We start with a nanobody of 125 residues and its target, a bacterial DUF1508 domain-containing protein.

Target sequence: MAKFVISRSTNAQYYFTFHGDNGERMLLSEMYVTKQSAINGAGAAKAASPYDKNYSRLTASNNQPYFLLKAENGQVLGVSETYSSTYARDTAIDTMKRTAPSASIVDNT

Starting nanobody: QVQLQESGGGLVQAGGSLRLSCAASGRTSSIYNVGWFRQAPGKEREFVAAINWRYDLTKYVDSVKGRFTISRDNSKNTVYLEMNSLKPEDTAVYYCGASTSESLFVTSVSGYDYWGQGTQVTVSS

Structure prediction before any mutation:
């Protein structure tokens, strides 16, 4: 089941990840000082996720494709893993656009 | 073990520019985030800018947006802070920090595992 997961780091900070139906991690947030900020960030990512204009398609320094999800104001909400091809990256974006808008936010802290 | 060395601080008139460098050495393959922080006399160390080491993505505190640029030289394990349009309020000791956290950005002092000794920036009016 696709979901946003709130997690706590070893340094007592919080972050969220998004996981597809097969458990693959598709999005990683920044660190937040509070759990509520991480929950708010996940909510923003969920709200932004249906719209193609919010995805930036990029290439990392090792030539592997990846994407960013941004809020309407340009704030980066999260970054994907790198992919072996642009096809794999674009497939992951399509999966996220289809599944993230209705995904639940799970507190794993 | 990671070691960080800041350089490039100094005295500059308001409106001027400086470029700070943070050279990283040691086991730098464990670093995912590098950040600049600053500490004015009598104040806590505060976030200025961060760069994600894998993606070269950047984040800034609002007060420096449009004036400061963080960047990385991939060939030298060096992070720069280019500071333009400097104001007296920017006067502080500037520290670079390195974090082993894989997170997109780390903007708090507690999220950083290694620190340099700092470099003084003084902006006169």
């Amino acid at each position: 089941m696709a979901k946003f997961v709130i997690s706590r780091s070893t340094n007592a900070q919080y972050y969220f990840t998004f996981h597809g139906d097969n458990g693959e991690r598709m999005l990683l947030s920044e660190m937040y000082v509070t759990k509520q900020s991480a929950i708010n960030g996940a909510g923003a990512a969920k709200a932004a996720s249906p719209y193609d204009k919010n995805y930036s398609r990029l290439t990392a320094s090792n030539n592997q494709p990846y994407f960013l999800l941004k809020a309407e104001n340009g704030q980066v909400l999260g970054v994907s893993e790198t992919y072996s091809s642009t096809y794999a990256r674009d497939t992951a974006i399509d999966t996220m656009k289809r599944t993230a808008p209705s995904a639940s936010i799970v507190d794993n802290t | 073990q990671v070691q960080l060395q800041e350089s490039g601080g100094g005295l500059v008139q308001a409106g001027g520019s400086l470029r700070l460098s943070c050279a990283a050495s040691g086991r730098t393959s464990s670093i995912y985030n590098v950040g600049w922080f600053r500490q004015a006399p009598g104040k806590e160390r505060e976030f200025v800018a961060a760069i994600n080491w894998r993606y070269d993505l950047t984040k800034y505190v609002d007060s420096v947006k449009g004036r400061f640029t963080i960047s990385r030289d991939n060939s030298k394990n060096t992070v720069y802070l280019e500071m333009n349009s400097l104001k007296p309020e920017d006067t502080a000791v500037y520290y670079c920090g390195a974090s082993t956290s894989e997170s997109l950005f780390v903007t708090s002092v507690s999220g950083y595992d290694y620190w340099g000794q700092g470099t003084q920036v003084t902006v006169s009016s």

How the starting design sits is uncertain, because it settles into no reliable position on the target. Every structure and binding effect here is computed, and none is measured in a laboratory. Numbering runs sequentially along each chain, without an antibody scheme. All substitutions are in the binder, and each mutant is built from and compared with the best design so far, the parent.

## Mutant 1: position 55

Carrying Tyr55Asp, the binder is predicted to bind less well than the parent. An aromatic ring in CDR2 gives way to a small acid, but neither version docks reliably, so contacts cannot tell us why. We keep tyrosine.

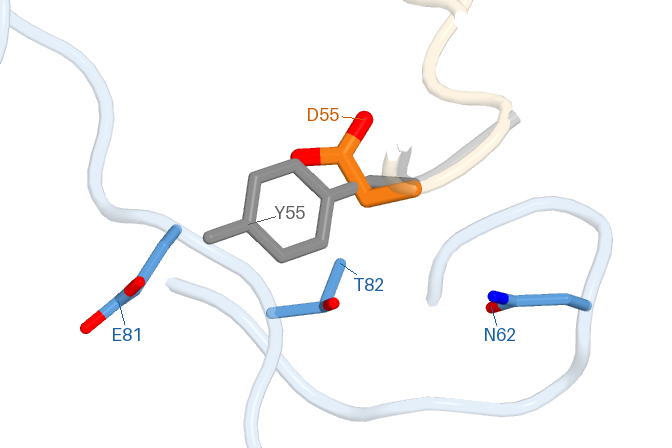
Tyr55Asp near target Asn62, Glu81 and Thr82, with the old binder overlaid on the new pose, the old side chain gray, the new orange and target residues blue. Each close-up shows one of several predicted models, with close polar atoms joined by dashes; some don't hold up in repeat predictions, and the text doesn't count them.

## Mutant 2: position 33

Predicted binding after Asn33Thr is far better than the parent's. The binder now has a defined pose, yet this CDR1 threonine makes no consistent contact with the target. Its branched side chain may help indirectly, by supporting the binding loops. This becomes the parent.

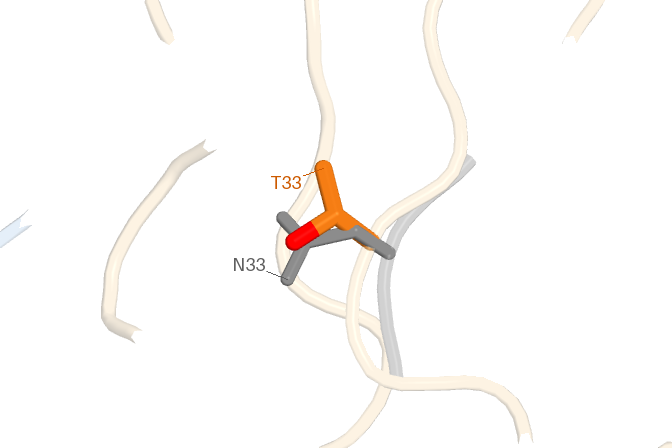
Asn33Thr, with no target residue near enough to draw.

## Mutant 3: positions 101, 110 and 112

The trio Ser101Pro, Ser110Ala and Tyr112Phe is worth a look, because it improves predicted binding. In CDR3, proline trades serine's hydrogen bond to target Asn11 for packing against Ser9 and Asn11. Ala110 gives up a hydrogen bond to target Gln13, position 112 loses a glancing touch on Asn11, and binder Ser103 leaves target Glu30.

Why a gain despite those losses? Proline may stiffen the loop in a useful shape, though we cannot separate its contribution. All three go forward.

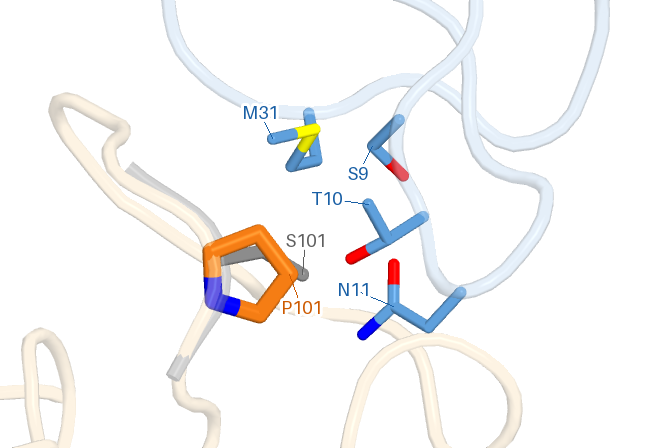
Ser101Pro beside target Ser9, Thr10, Asn11 and Met31.

## Mutant 4: positions 55, 59 and 105

Tyr55Glu, Lys59His and Phe105Leu, compared with the parent, are predicted to reduce affinity sharply, and no dependable pose remains. In the parent, Tyr55 lies against target Ala60, Tyr66, Val79 and Thr82 and hydrogen-bonds to the Ser80 backbone. Lys59 forms a salt bridge with target Glu30, and Phe105 pairs backbone to backbone with target Met31.

Glutamate probably suits that largely nonpolar patch poorly, and mostly neutral histidine is a weak replacement for lysine. The parent stays.

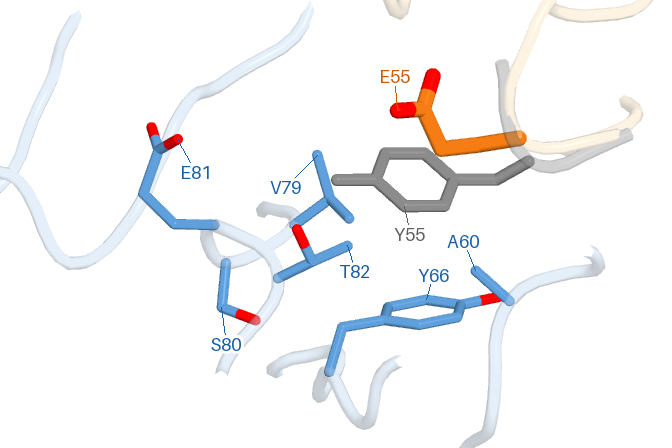
Tyr55Glu, overlaid on the earlier pose, near target Ala60, Tyr66, Val79 and Thr82.

## Mutant 5: positions 103, 105 and 111

With Ser103Ala, Phe105Leu and Gly111Asn, the modelled binder holds the target far less firmly, and its placement becomes uncertain. The parent's Ser103 and Phe105 both engage target Met31, while the Gly111 backbone hydrogen-bonds to target Asn11. Glycine may permit a turn that asparagine strains, but any of the three could be responsible. None is kept.

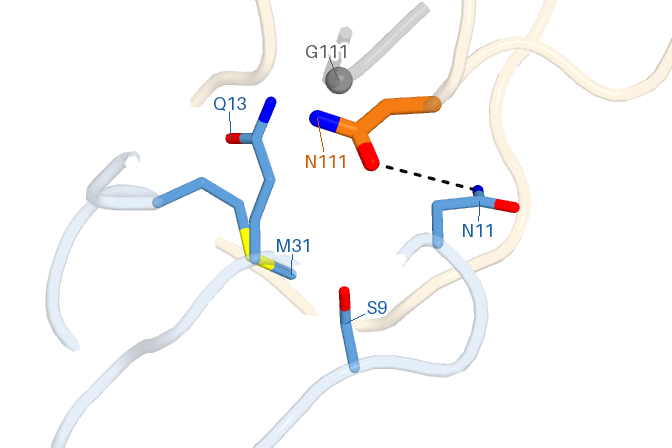
Gly111Asn near target Ser9, Asn11, Gln13 and Met31.

## Mutant 6: positions 99, 102 and 104

Carrying Ser99Thr, Glu102Asp and Leu104Ile, the binder is severely impaired in predicted binding and has no settled pose. Ser99 only grazes target Asn11 in the parent, but Glu102 forms a salt bridge with target Arg25 and rests on Leu28. Leu104 pairs with the backbone of target Ser29 and nestles against Ser29, Glu30, Val76, Gly78 and Val79.

These substitutions look conservative, but aspartate has less reach and isoleucine branches closer to the backbone. Either could spoil a close fit, and we keep the parent.

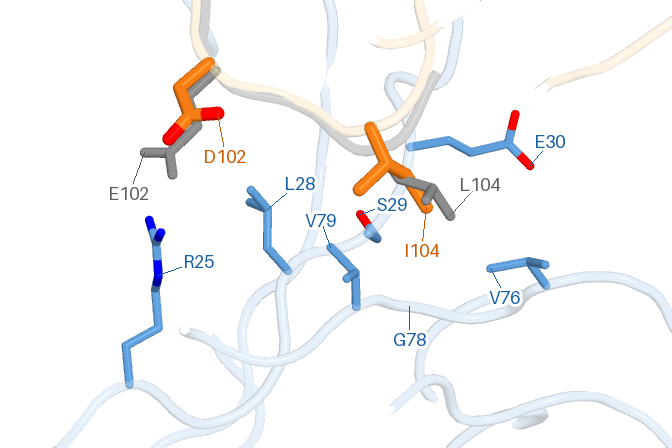
Leu104Ile and Glu102Asp among target Arg25, Leu28, Ser29, Val76 and Val79.

## Mutant 7: position 110

Computed binding after Ala110Ser is about on par with the parent's. Alanine just brushes target Asn11 and Gln13, whereas the restored serine hydrogen-bonds to Gln13. That bond may merely replace one made with water. Alanine stays for now.

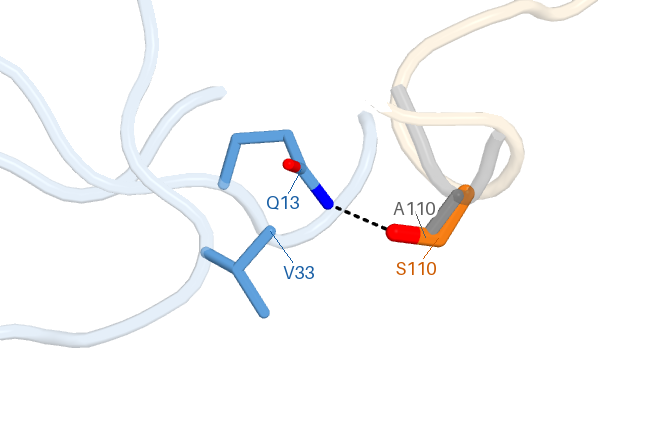
Ala110Ser near target Gln13 and Val33.

## Mutant 8: positions 54, 55 and 110

The set Arg54Lys, Tyr55Phe and Ala110Ser deserves a look, because it improves predicted binding. Lys54 loses arginine's hydrogen bond to target Thr82 and only skims Glu81 and Thr82. Phe55 gives up the contacts with target Ala60 and Ser80 but keeps its ring against Tyr66, Val79 and Thr82, so the hydroxyl seems dispensable. Ser110 bonds to target Gln13 through both side chain and backbone.

Ala110Ser alone changed little, so the gain probably involves the CDR2 substitutions, separately or in combination. This mutant becomes the parent.

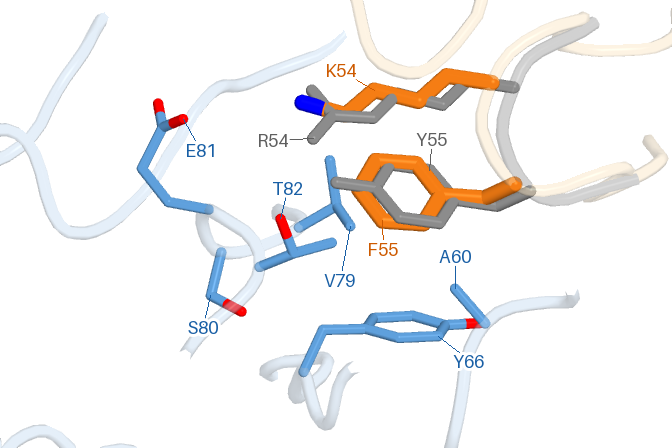
Tyr55Phe and Arg54Lys near target Tyr66, Val79, Glu81 and Thr82.

## Mutant 9: positions 103, 104 and 111

Ser103Trp, Leu104Arg and Gly111Gln are predicted to cut affinity steeply, leaving no credible pose. Tryptophan adds bulk where serine meets target Met31, arginine brings charge to leucine's seat by target Val76 and Val79, and glutamine replaces the glycine bonded to target Asn11. Crowding and buried charge are both plausible causes. We discard all three.

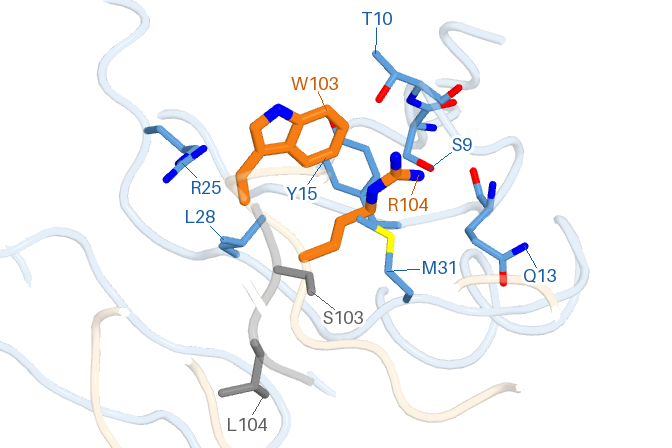
Leu104Arg and Ser103Trp, overlaid on the earlier pose, near target Tyr15, Arg25, Leu28 and Met31.

## Mutant 10: position 57

With Leu57Val, the binder is expected to hold the target less firmly. This CDR2 side chain still meets target Leu68, but exchanges Val79 for Val76. Farther away, binder Phe105 gains contact with target Glu30, while Ser99 and Asp113 lose hydrogen bonds to target Asn11 and Pro101 leaves target Ser9. The shorter side chain seems to shift the whole binder, loosening CDR3. Leucine stays.

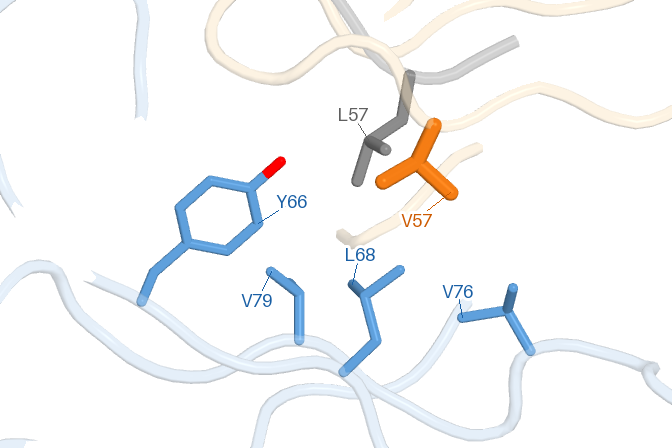
Leu57Val beside target Tyr66, Leu68, Val76 and Val79.

## Mutant 11: positions 103, 105 and 108

Carrying Ser103His, Phe105Leu and Ser108Ala, the binder is predicted to bind far more weakly, with no clear placement. Histidine may crowd target Met31, and alanine cannot make Ser108's hydrogen bond to target Gln13. Phe105Leu again appears in a mutant that loses its pose, so the ring may support the loop, though it is never changed alone. The parent stands.

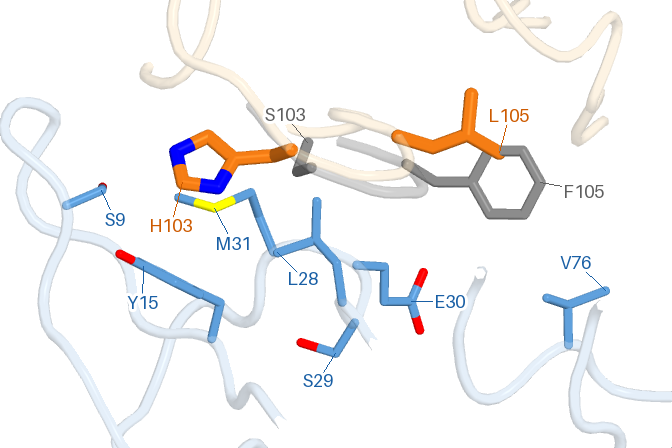
Ser103His and Phe105Leu near target Leu28, Ser29, Glu30 and Met31.

## Mutant 12: positions 101, 104 and 108

Predicted binding after Pro101Ser, Leu104Trp and Ser108Gln is much worse than the parent's, and the docking is unreliable. We remove the proline against target Ser9 and Asn11, lengthen a partner of target Gln13, and put a large ring by target Gly78. Serine at 101 was compatible with docking earlier, which casts more suspicion on the two bulkier residues. Nothing carries forward.

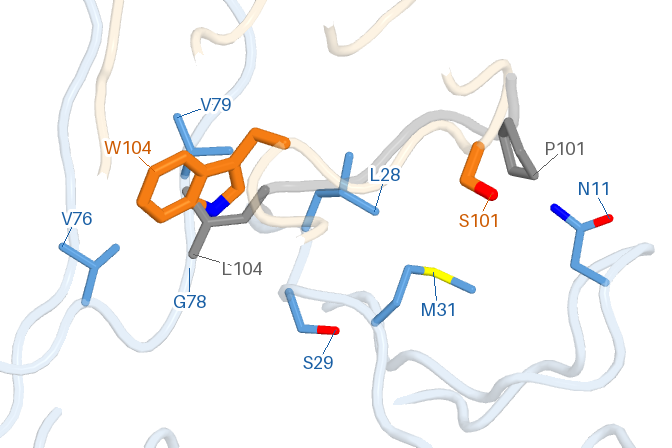
Leu104Trp and Pro101Ser near target Asn11, Ser29, Val76, Gly78 and Val79.

## Mutant 13: positions 101, 103 and 104

The combination Pro101Ile, Ser103Asp and Leu104Arg is worth a look, because it greatly impairs predicted binding. No firm pose emerges. Isoleucine lacks proline's backbone constraint, and charges replace the neutral residues resting on target Met31 and Val79. Stripping water from those charges is probably costly. We stay with the parent.

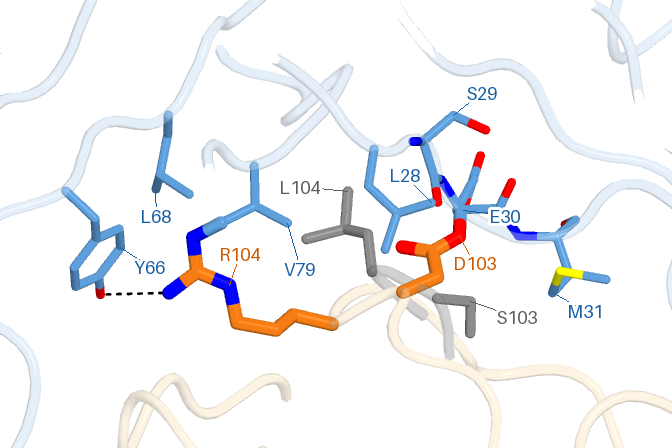
Leu104Arg and Ser103Asp near target Glu30, Met31, Tyr66, Leu68 and Val79.

## Mutant 14: positions 55, 102 and 113

Phe55Met, Glu102Val and Asp113Gly are predicted to lower affinity drastically, and the pose is lost. Flexible methionine replaces the flat ring against target Tyr66. Valine removes a possible repulsion from target Glu81, but also the salt bridge to Arg25, and glycine lacks the side chain that bonds to target Asn11. With several anchors altered, we cannot assign blame, and none of the substitutions is kept.

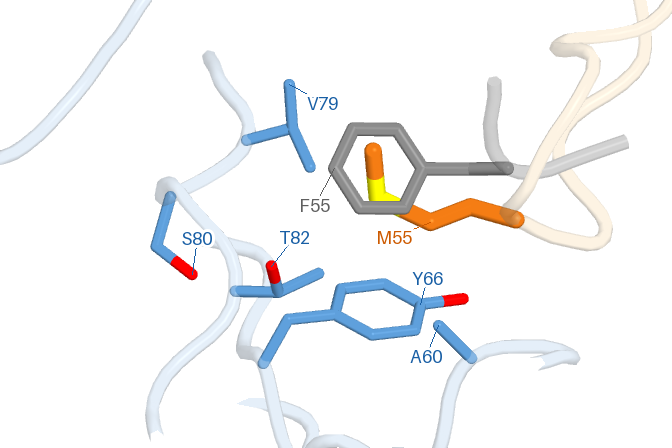
Phe55Met near target Ala60, Tyr66, Val79 and Thr82.

## Mutant 15: positions 104, 110 and 113

With Leu104Ile, Ser110Thr and Asp113Arg, the binder is predicted to hold the target much less firmly, although it still docks. Ile104 keeps the backbone bond to target Ser29 and gains Leu28 but loses Val76. Thr110 retains only the side-chain bond to target Gln13, Arg113 no longer holds target Asn11, and binder Pro101 slips off target Ser9.

So isoleucine can occupy this site, and the loss may owe something to the weakened grip around target Asn11. The parent remains.

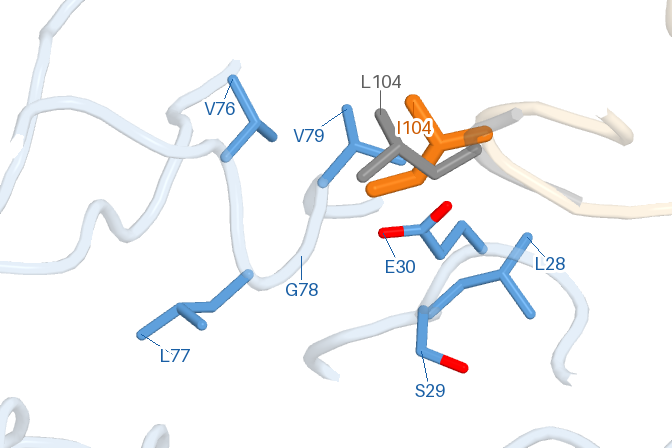
Leu104Ile among target Leu28, Ser29, Glu30, Gly78 and Val79.

## Mutant 16: positions 99, 104 and 105

Carrying Ser99Leu, Leu104Lys and Phe105Met, the binder is heavily impaired in predicted binding and finds no stable placement. Leucine cannot reproduce Ser99's hydrogen bond to target Asn11. Lysine and methionine alter both residues that pair with the backbone of target Ser29 and Met31, and the charge probably sits badly by the target's valines. We set this mutant aside.

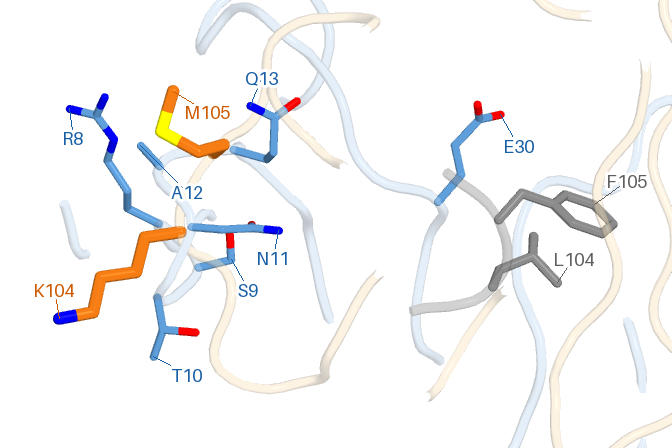
Leu104Lys and Phe105Met, overlaid on the earlier pose, near target Ser9, Asn11, Gln13 and Glu30.

## Mutant 17: positions 103, 104 and 113

Computed binding after Ser103Asn, Leu104Val and Asp113Tyr falls far below the parent's, with no trustworthy pose. Asparagine is larger than the serine against target Met31, valine may underfill leucine's site, and tyrosine is unlikely to mimic aspartate's bond to target Asn11. We keep the parent.

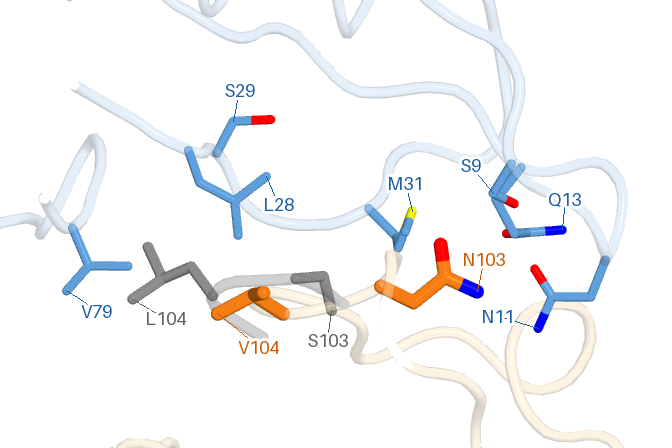
Leu104Val and Ser103Asn, overlaid on the earlier pose, near target Leu28, Ser29, Met31 and Val79.

## What this target wants

The best design is mutant 8, which docks with confidence and is predicted to bind far better than the start. It carries Asn33Thr, Arg54Lys, Tyr55Phe, Ser101Pro and Tyr112Phe, with position 110 back at serine.

Final nanobody: QVQLQESGGGLVQAGGSLRLSCAASGRTSSIYTVGWFRQAPGKEREFVAAINWKFDLTKYVDSVKGRFTISRDNSKNTVYLEMNSLKPEDTAVYYCGASTPESLFVTSVSGFDYWGQGTQVTVSS

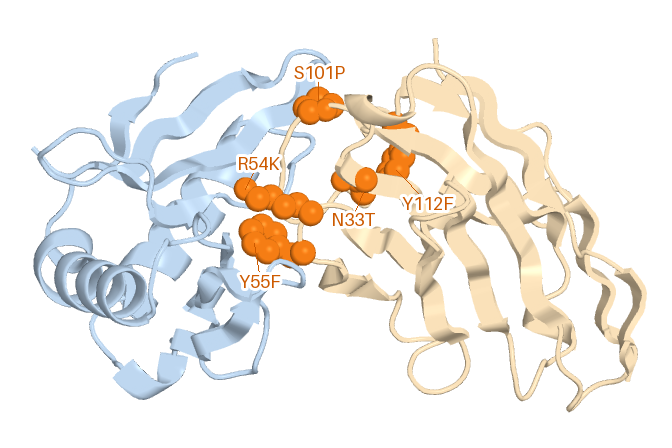
The final complex, with the target pale blue, the binder pale orange and side chains that differ from the start as orange spheres.

The predictions favor nonpolar side chains on the target surface around Tyr66, Leu68, Val76 and Val79: an aromatic ring at binder position 55 and leucines at 57 and 104. Binder Leu104 and Phe105 pair with the backbone of the target's Ser29 to Met31 loop, while Ser103 and Val106 rest on Met31. Binder Lys59 and Glu102 supply opposite charges for target Glu30 and Arg25.

Around target Asn11 and Gln13, the favored binder residues are small and mostly polar: Ser99, Pro101, Ser108, Ser110, Gly111 and Asp113. Threonine at 33 gives a large predicted gain without any steady contact.

The predictions argue against an acid at 55, a shorter side chain at 57, and bulk or charge at 103 and 104. That last warning rests on combined substitutions, so it applies to this stretch of CDR3 more securely than to any one residue.